# Tuning an antibody Fv against an EVE domain-containing protein

The binder covers a patch of an alphaproteobacterial EVE domain-containing protein where short strands, loops and helix ends meet. Acidic and basic side chains lie there among serines and glycines.

Target: MTTRYWIGVASRDHVKAAESGGFCQFRHGRTAPIRRLSTGDGVVYYSPRERMGEGAYVRAFTAIGEIRSGTAYHAEQSACFDPWRRDVDYRSANDAPIAPLLGQLSFVRENPNWGLLMRQGFFEITQTDFDAIAKAMGKRPPSPAGGVE

Starting Fv: VH: EVQLQESGPSLVKPSQTLSLTCSVTGDSLNPVRMSWIRKFPGNKLEYMGYILKNGKTQYHPSLKSRISITRDTSKNQYYLQLNSVTTEDTATYYCASRSDAVWGAGTTVTVSS VL: DIVLTQSPATLSVTPGDSVSLSCRASQSIDKGLHWYQQKSHESPRLLIKYASKLESGIPSRFSGSGSGTDFTLSINSVETEDFGMYFCQQDYSYPYTFGGGTKLEIK

In silico complex, binder last:
């Protein structure tokens, strides 16, 4: 049994809602991404913007965790939107900008059109890439105004 | 590393409310989940419940009518309240974070007249 | 409620022995089983997540296996610091439950 690792793409506000609720959903709530997940798989969210549409740019990894045991379920998020979800044990982590990591990430180096992967909203990555992202997200961000830490 | 420390009374009388605090210190102060778990005399462990970052709680069904798990993020503290205690609530109480990988030292509470 | 049954209740061994501890669930819990060690006067220590994933900082002599209802914690060449209580815990279905424990003691 080999643990698999995944990136999902969503605006930061949606990622923080999912993180705060202890779940994940991908590609606008589609079933297919969720059915590929196994208990213990690593998941990380990338956020291009703060909010969908006109939100400020974020361009960072914004949540990271492991898929919990249990099964996929159908949630009622709004009257017209019932996404498929899995529960996630999210780590305490900081946002990590993607720019410093681009040279290390194999999915970037091996895919000239990696922006297309990001637009798909859900794709598999290597353990090496996941670990590099996890390490970056474990670092404390610099204080504003050069303050005390 | 995150560190957790439970605090509260060591002795509570039957029918009273047990109130415990879990204080969070260290590098990461915003856990996504904080759990409360207790260990009875005789080494039996019970998962009492948890609170998520969005305030959602999950409680053991046998405790649901008398348990409350809350938090104050400005103080980096999490709270357990257990109403109407009996001697059967005598236990060591733990908080745990990082998906139950990091546990506090525990605080022993005796419920006795 | 999902009942976890640990066996044996007590296991007496000499340092250097290799041992296996059993945990059986009353229904399938997939890989939603975790192993903890608790020594006297200490809080529980997570050893294994999701049946087989070794937690960071845990010696490689510990390993876990199983899926569904039957799970095993193995210790290859027990060391003196390994004596204590071992608990399995499931988070597949609420309420989350613990096994009754196995005491690993010196022969």
């Amino acid at each position: 049994m080999t643990t698999r690792y995944w990136i999902g793409v969503a605006s930061r506000d949606h990622v923080k809602a999912a993180e705060s609720g202890g779940f994940c959903q991908f590609r606008h709530g589609r079933t297919a991404p969720i059915r590929r997940l196994s208990t213990g798989d690593g998941v990380v969210y990338y956020s291009p913007r703060e909010r969908m549409g006109e939100g400020a740019y974020v361009r960072a990894f914004t949540a990271i965790g492991e898929i919990r045991s249990g099964t996929a379920y159908h949630a009622e998020q709004s009257a017209c939107f019932d996404p498929w979800r899995r529960d996630v044990d999210y780590r305490s982590a900081n946002d990590a900008p993607i720019a410093p990591l681009l040279g290390q990430l194999s999915f970037v180096r091996e895919n000239p059109n990696w922006g297309l992967l990001m637009r798909q909203g859900f794709f598999e990555i290597t353990q090496t890439d996941f670990d590099a992202i996890a390490k970056a997200m474990g670092k404390r961000p610099p204080s504003p105004a050069g303050g005390v830490e | 590393e995150v560190q957790l420390q439970e605090s509260g009374p060591s002795l509570v009388k039957p029918s009273q409310t047990l109130s415990l605090t879990c204080s969070v210190t260290g590098d990461s102060l915003n856990p996504v989940r904080m759990s409360w778990i207790r260990k009875f005399p005789g080494n039996k462990l019970e998962y009492m419940g948890y609170i998520l970052k969005n305030g959602k709680t999950q409680y053991h069904p046998s405790l649901k009518s008398r348990i409350s798990i809350t938090r104050d993020t400005s103080k980096n503290q999490y709270y357990l309240q257990l109403n109407s205690v009996t001697t059967e609530d005598t236990a060591t109480y733990y908080c745990a974070s990082r998906s139950d990988a990091v546990w506090g030292a525990g605080t022993t509470v005796t419920v006795s007249s | 409620d999902i009942v976890l049954t640990q066996s044996p209740a007590t296991l007496s061994v000499t340092p250097g022995d290799s041992v296996s501890l059993s945990c059986r669930a009353s229904q399938s819990i997939d890989k939603g089983l975790h192993w903890y060690q608790q020594k006297s006067h200490e809080s529980p220590r997570l050893l294994i997540k999701y049946a087989s994933k070794l937690e960071s900082g845990i010696p490689s002599r510990f390993s876990g296996s199983g899926s569904g209802t039957d799970f095993t914690l193995s210790i290859n060449s027990v060391e003196t610091e390994d004596f204590g209580m071992y608990f399995c815990q499931q988070d597949y279905s609420y309420p989350y439950t613990f096994g009754g424990g196995t005491k690993l003691e010196i022969k």

Every structure and binding outcome described here is computed, not measured. Numbering is sequential along each chain and follows no antibody scheme. Binder residues are labelled VH or VL, and residues without a chain label belong to the target. Each round is made from, and compared with, the best design so far, initially the starting Fv.

## Round 1

The model says VL p.Tyr92Lys + p.Tyr96Trp greatly weakens the interface. Before mutation, VL Tyr92 in CDR-L3 rests against Ser69 and Gly70, while VL Tyr96 hydrogen-bonds to Arg68. The variant cannot be placed reliably on the target. Tryptophan is bulkier than tyrosine and lacks its hydroxyl, and lysine brings positive charge near Arg68, so either could be responsible.

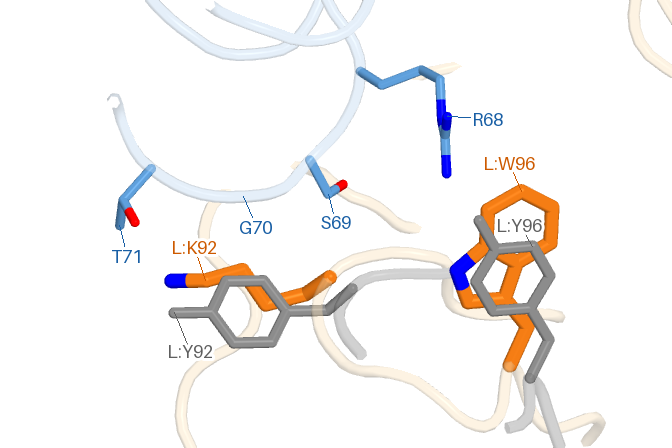
VL p.Tyr92Lys + p.Tyr96Trp beside Arg68, Ser69, Gly70 and Thr71, with old side chains in gray, new ones in orange and target residues in blue. Here and below, any dashes link polar atoms that lie close in one sampled model; the discussion ignores those that don't recur across predictions.

## Round 2

As the predictions read, VH p.Gly26Trp + p.Asn54His is a loss for binding. VH Gly26 in CDR-H1 has no persistent contact, whereas VH Asn54 in CDR-H2 sits against Ser20 and hydrogen-bonds to its backbone. The variant's position is uncertain. Histidine may fit this helix end poorly, or replacing a flexible glycine may strain CDR-H1.

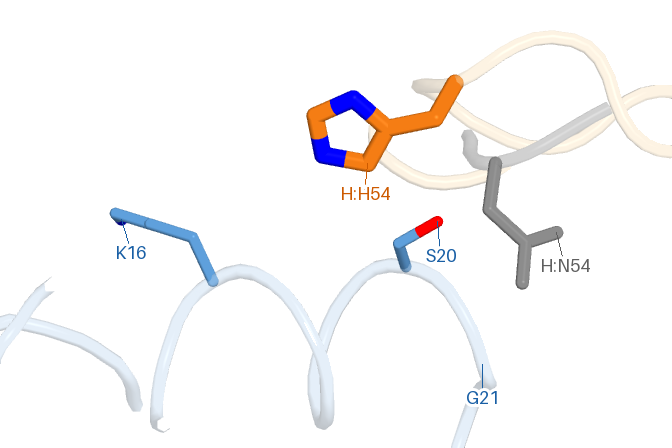
VH p.Asn54His near Lys16, Ser20 and Gly21.

## Round 3

If VL p.Tyr92Thr + p.Tyr96Phe is introduced, the Fv is expected to bind worse. Threonine offers Ser69 and Gly70 less surface, and phenylalanine cannot hydrogen-bond to Arg68 as tyrosine does. No dependable binding mode emerges. Rounds 1 and 3 both remove the hydroxyl of VL Tyr96, which suggests it matters, although neither isolates it.

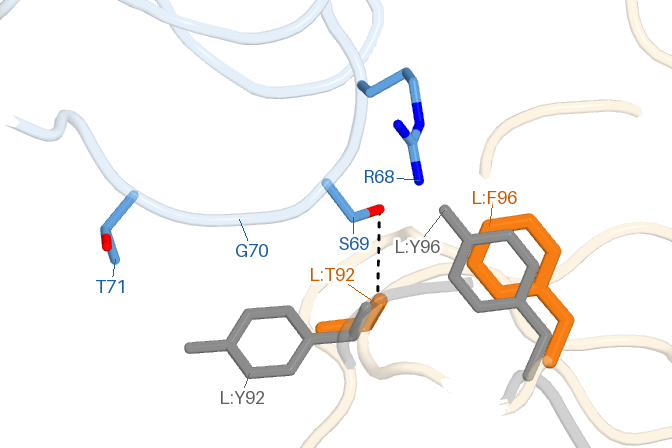
VL p.Tyr92Thr + p.Tyr96Phe beside Arg68, Ser69, Gly70 and Thr71.

## Round 4

According to the model, VH p.Asp27Tyr + VL p.Lys49Gln severely weakens the interface. VH Asp27 in CDR-H1 forms a salt bridge with Arg140, and the framework residue VL Lys49 forms one with Asp89. The neutral replacements cannot preserve this charge pairing, which plausibly explains why the variant finds no settled position.

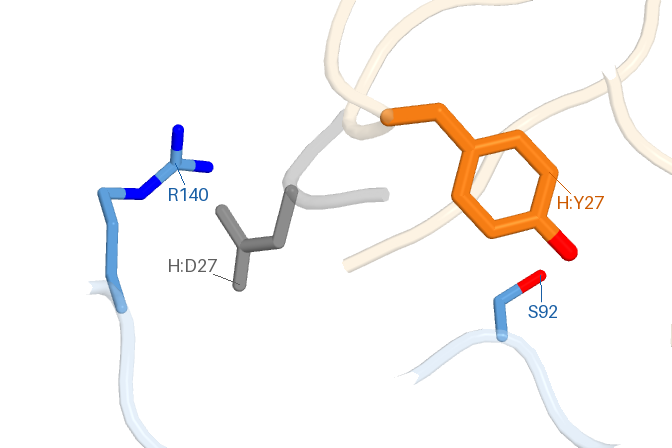
VH p.Asp27Tyr near Ser92 and Arg140, with the variant laid onto the earlier design's pose.

## Round 5

On the computed evidence, VL p.Glu55Val + p.Tyr92Lys is a large gain for binding. VL Lys92 lies against Ser69 and Gly70 as the tyrosine did, and VL position 55 in CDR-L2 makes no lasting contact before or after. Elsewhere, VH Arg98 gains a salt bridge with Asp89, while approaching the like-charged Arg68, and the VH Gly26 backbone hydrogen-bonds to Arg140. VL Lys49 loses its bridge to Asp89, and VL Asp91 loses a hydrogen bond to Ser69.

The mutated residues' own contacts do not explain the gain, so the effect may be indirect. Since VL Lys92 is tolerated here, VL Trp96 becomes the likelier liability in round 1. Both mutations are carried forward.

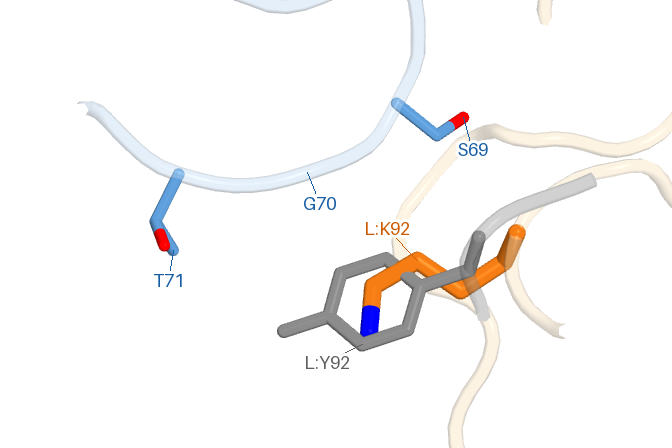
VL p.Tyr92Lys beside Ser69, Gly70 and Thr71.

## Round 6

With VH p.Leu52Gln + VL p.Lys31Leu, the Fv is predicted to bind much worse. VH Leu52 in CDR-H2 only grazes Ser20 and Gly21, and VL Lys31 in CDR-L1 brushes Met1, Thr39 and Ser69. The variant has no well-defined placement. Such light contacts do not account for so large a loss.

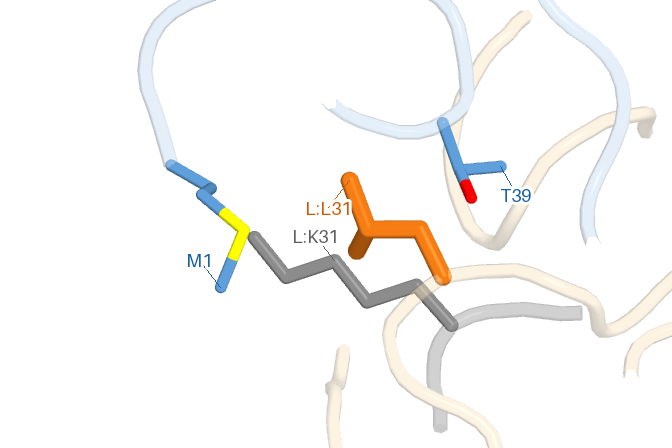
VL p.Lys31Leu near Met1 and Thr39.

## Round 7

The model indicates that VH p.Pro31Leu + p.Lys53Asp sharply weakens the interface. VH Pro31 in CDR-H1 just reaches Ser92, while VH Lys53 in CDR-H2 leans on Ser20 and forms a salt bridge with Glu19. No trustworthy complex is obtained. Aspartate would face Glu19 with the same charge, and losing proline may also loosen CDR-H1.

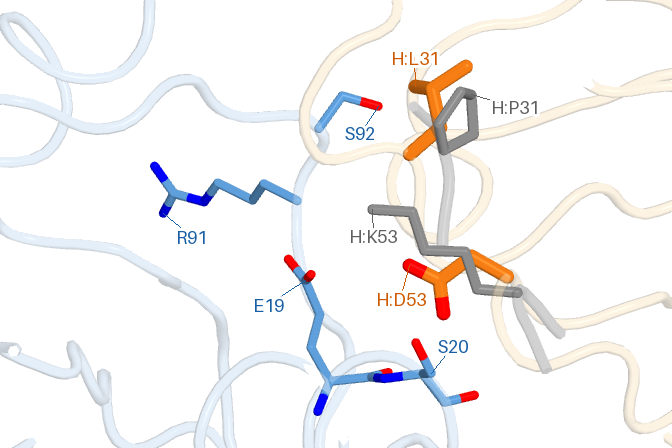
VH p.Lys53Asp + p.Pro31Leu near Glu19, Ser20, Arg91 and Ser92, with the variant laid onto the earlier design's pose.

## Round 8

Judged by the predictions, VH p.Ser28Pro + VL p.Lys92Tyr is a gain for binding. VH Ser28 in CDR-H1 touches Ser92 and Ala93 and hydrogen-bonds to Asn94. Proline gives up that bond but lies against all these residues and Gly138, while VH Asp27 now bonds to Asn94. The restored VL Tyr92 contacts Ser69 but not Gly70.

The VL Asp91 backbone gains a hydrogen bond to Ser69, whereas those from VH Gly26 to Arg140, VH Asn54 to Ser20 and VL Gly32 to Ser69 are lost. Broader packing by proline may help, but the credit cannot be divided. Both mutations are kept, leaving VL Val55 as the only survivor from round 5.

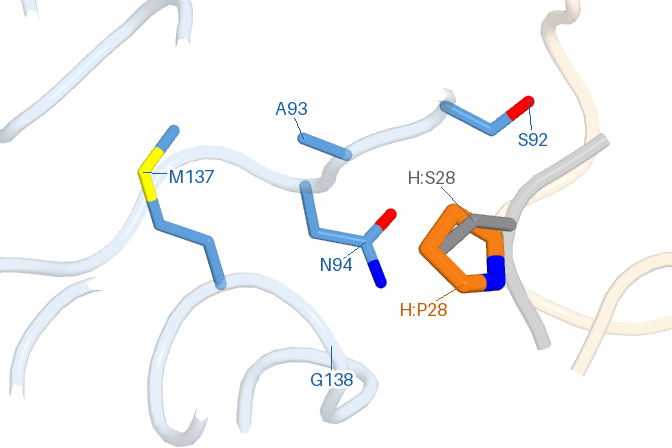
VH p.Ser28Pro beside Ser92, Ala93, Asn94, Met137 and Gly138.

## Round 9

If VH p.Asp27Phe + VL p.Lys49Glu is made, binding is expected to be far worse. VH Asp27 hydrogen-bonds to Asn94 and the Arg140 backbone and pairs with the Arg140 charge, none of which a phenyl ring can do. VL Lys49, although close to Arg91, now bridges to Glu66, which glutamate would repel. As in round 4, the variant cannot be positioned with confidence, suggesting that at least one of the original charges is needed.

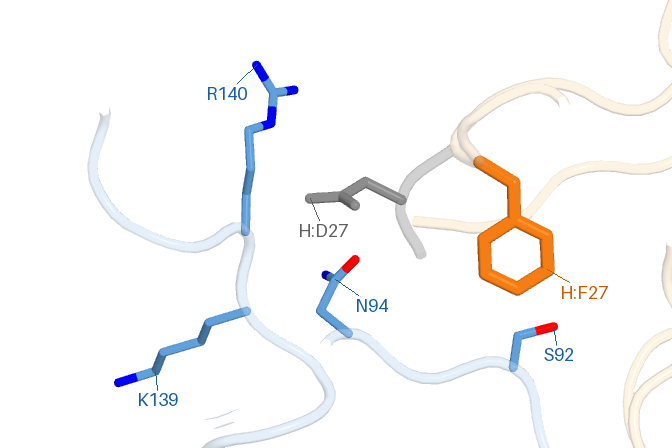
VH p.Asp27Phe near Ser92, Asn94, Lys139 and Arg140, with the variant laid onto the earlier design's pose.

## Round 10

The model says VH p.Pro28Met + p.Val32Ala strengthens the interface. Where proline covered Ser92 to Asn94 and Gly138, VH Met28 lies along Gly138, Lys139 and Arg140. VH Ala32, also in CDR-H1, keeps valine's contact with Tyr90 but no longer reaches Glu19. VH Asp27 loses its bond to Asn94 and its packing against Arg140, though the salt bridge remains.

Flexible methionine may suit the aliphatic portions of these basic residues, and alanine may let the loop settle closer. Both mutations are carried forward.

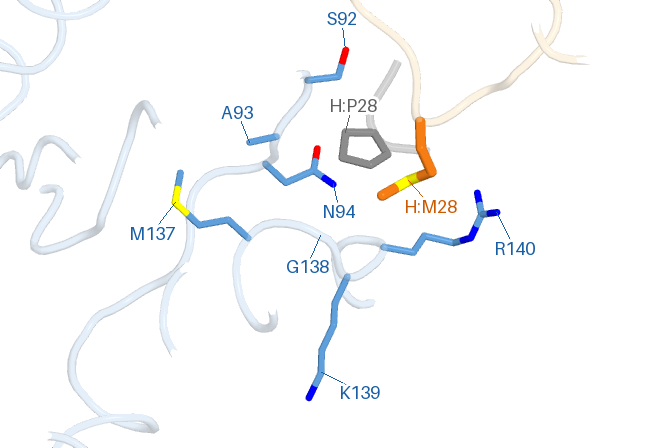
VH p.Pro28Met among Ser92, Ala93, Asn94, Met137, Gly138, Lys139 and Arg140.

## Round 11

As computed, VH p.Ser99Tyr + VL p.Lys31Asn is a heavy loss for binding. VH Ser99 in CDR-H3 nestles against Asp89 and Arg91 and hydrogen-bonds to the Tyr90 backbone. VL Lys31 touches Thr39 and bonds to the Met1 backbone. The variant's placement is unresolved. Tyrosine is probably too large for the serine's niche, and asparagine may be too short to reach Met1.

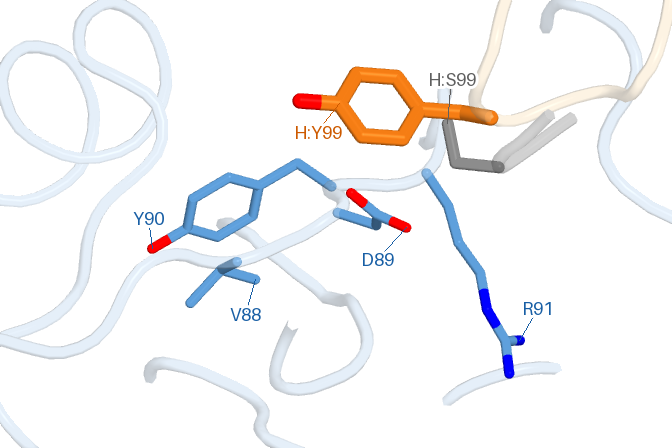
VH p.Ser99Tyr beside Val88, Asp89, Tyr90 and Arg91.

## Round 12

Given VH p.Ala32Leu + VL p.Asp91Gln, the Fv is predicted to bind much worse. VH Ala32 abuts Tyr90. VL Asp91 in CDR-L3 forms a salt bridge with Arg68 and a hydrogen bond with Ser69, despite lying near Asp89. No convincing binding mode remains. Glutamine would ease the repulsion from Asp89 but forfeit the bridge, and leucine may crowd Tyr90.

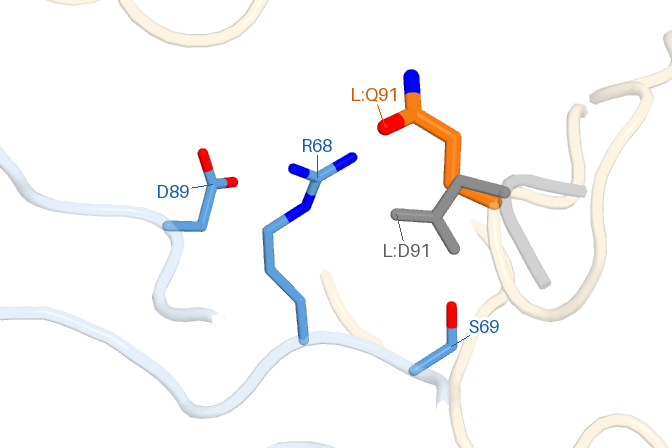
VL p.Asp91Gln near Arg68, Ser69 and Asp89.

## Round 13

In the model, VH p.Leu29Trp + p.Arg98Tyr weakens the interface. VH Trp29 in CDR-H1 meets Ser92 more fully than leucine did, but VH Tyr98 in CDR-H3 only skims Asp89, the arginine's salt-bridge partner. Also lost are the VH Asn30 backbone bond to Ser92, the VL Tyr50 bond to Asp89 and the VL Asp91 bridge to Arg68. These losses appear to outweigh the added packing and the removal of a positive charge near Arg68.

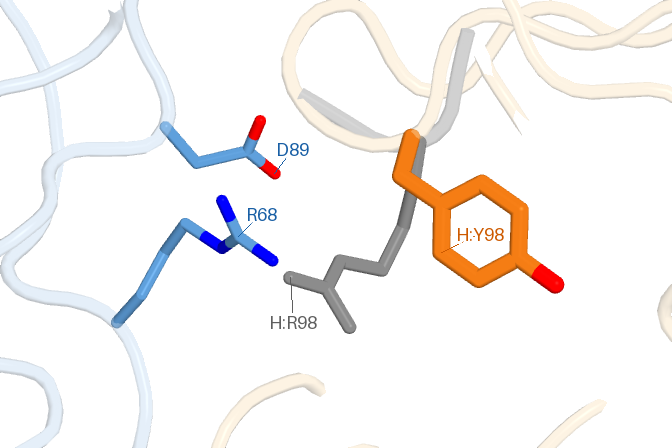
VH p.Arg98Tyr beside Arg68 and Asp89.

## Round 14

By the predictions, VH p.Ala32Lys + p.Arg33Tyr is a loss for binding. VH Lys32 extends alanine's contact with Tyr90 to Arg91 and Glu19. It bridges to Glu19, but VH Lys53 stops doing so. VH Arg33 in CDR-H1 lay against the like-charged Arg68 and paired with Asp89, whereas tyrosine only brushes these residues and Tyr90. VL Asp91 again loses its bridge to Arg68. Glu19 seems merely to change partners, while the network around Asp89 is depleted.

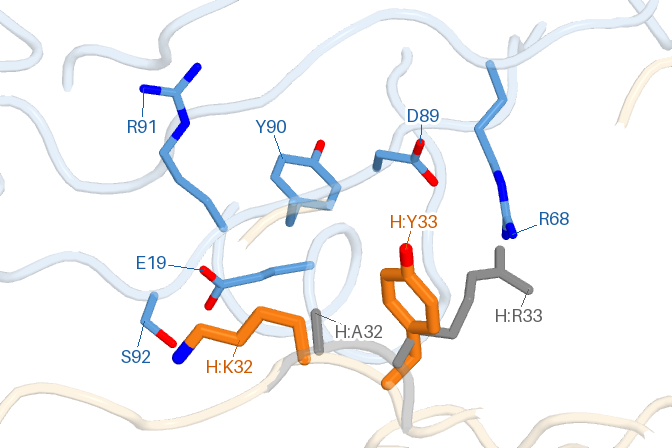
VH p.Ala32Lys + p.Arg33Tyr among Glu19, Arg68, Asp89, Tyr90, Arg91 and Ser92.

## The resulting design and the target's preferences

The best design overall comes from round 10 and carries VH p.Ser28Met + p.Val32Ala + VL p.Glu55Val. It is predicted to bind far better than the starting Fv, with a confidently modelled interface.

Final Fv: VH: EVQLQESGPSLVKPSQTLSLTCSVTGDMLNPARMSWIRKFPGNKLEYMGYILKNGKTQYHPSLKSRISITRDTSKNQYYLQLNSVTTEDTATYYCASRSDAVWGAGTTVTVSS VL: DIVLTQSPATLSVTPGDSVSLSCRASQSIDKGLHWYQQKSHESPRLLIKYASKLVSGIPSRFSGSGSGTDFTLSINSVETEDFGMYFCQQDYSYPYTFGGGTKLEIK

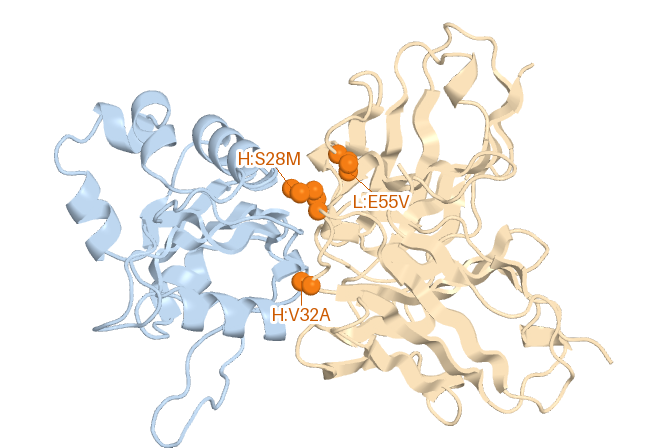
The whole final complex, with the target in pale blue, the binder in pale orange and side chains that differ from the start as orange spheres.

Because every round pairs mutations, preferences at single positions are inferences. The predictions favor complementary charges around the adjacent Asp89 and Arg68. VH Arg33, VH Arg98 and the hydroxyl of VL Tyr50 serve Asp89, while VL Asp91 and the hydroxyl of VL Tyr96 serve Arg68. Farther out, they favor an acid at VH 27 for Arg140, and lysines at VH 53 for Glu19 and VL 49 for Glu66.

Where the binder meets target backbone, the predictions favor keeping VH Ser99 by Tyr90, VH Asn54 by Ser20 and VL Lys31 by Met1. They also favor a flexible nonpolar residue at VH 28 along Gly138 to Arg140, a small one at VH 32 against Tyr90, and valine at VL 55, whose role is unexplained. VL 92 accepts tyrosine or lysine against Ser69. The changes to avoid are neutralizing or reversing paired charges, removing the VL Tyr96 hydroxyl and adding bulk beside Tyr90.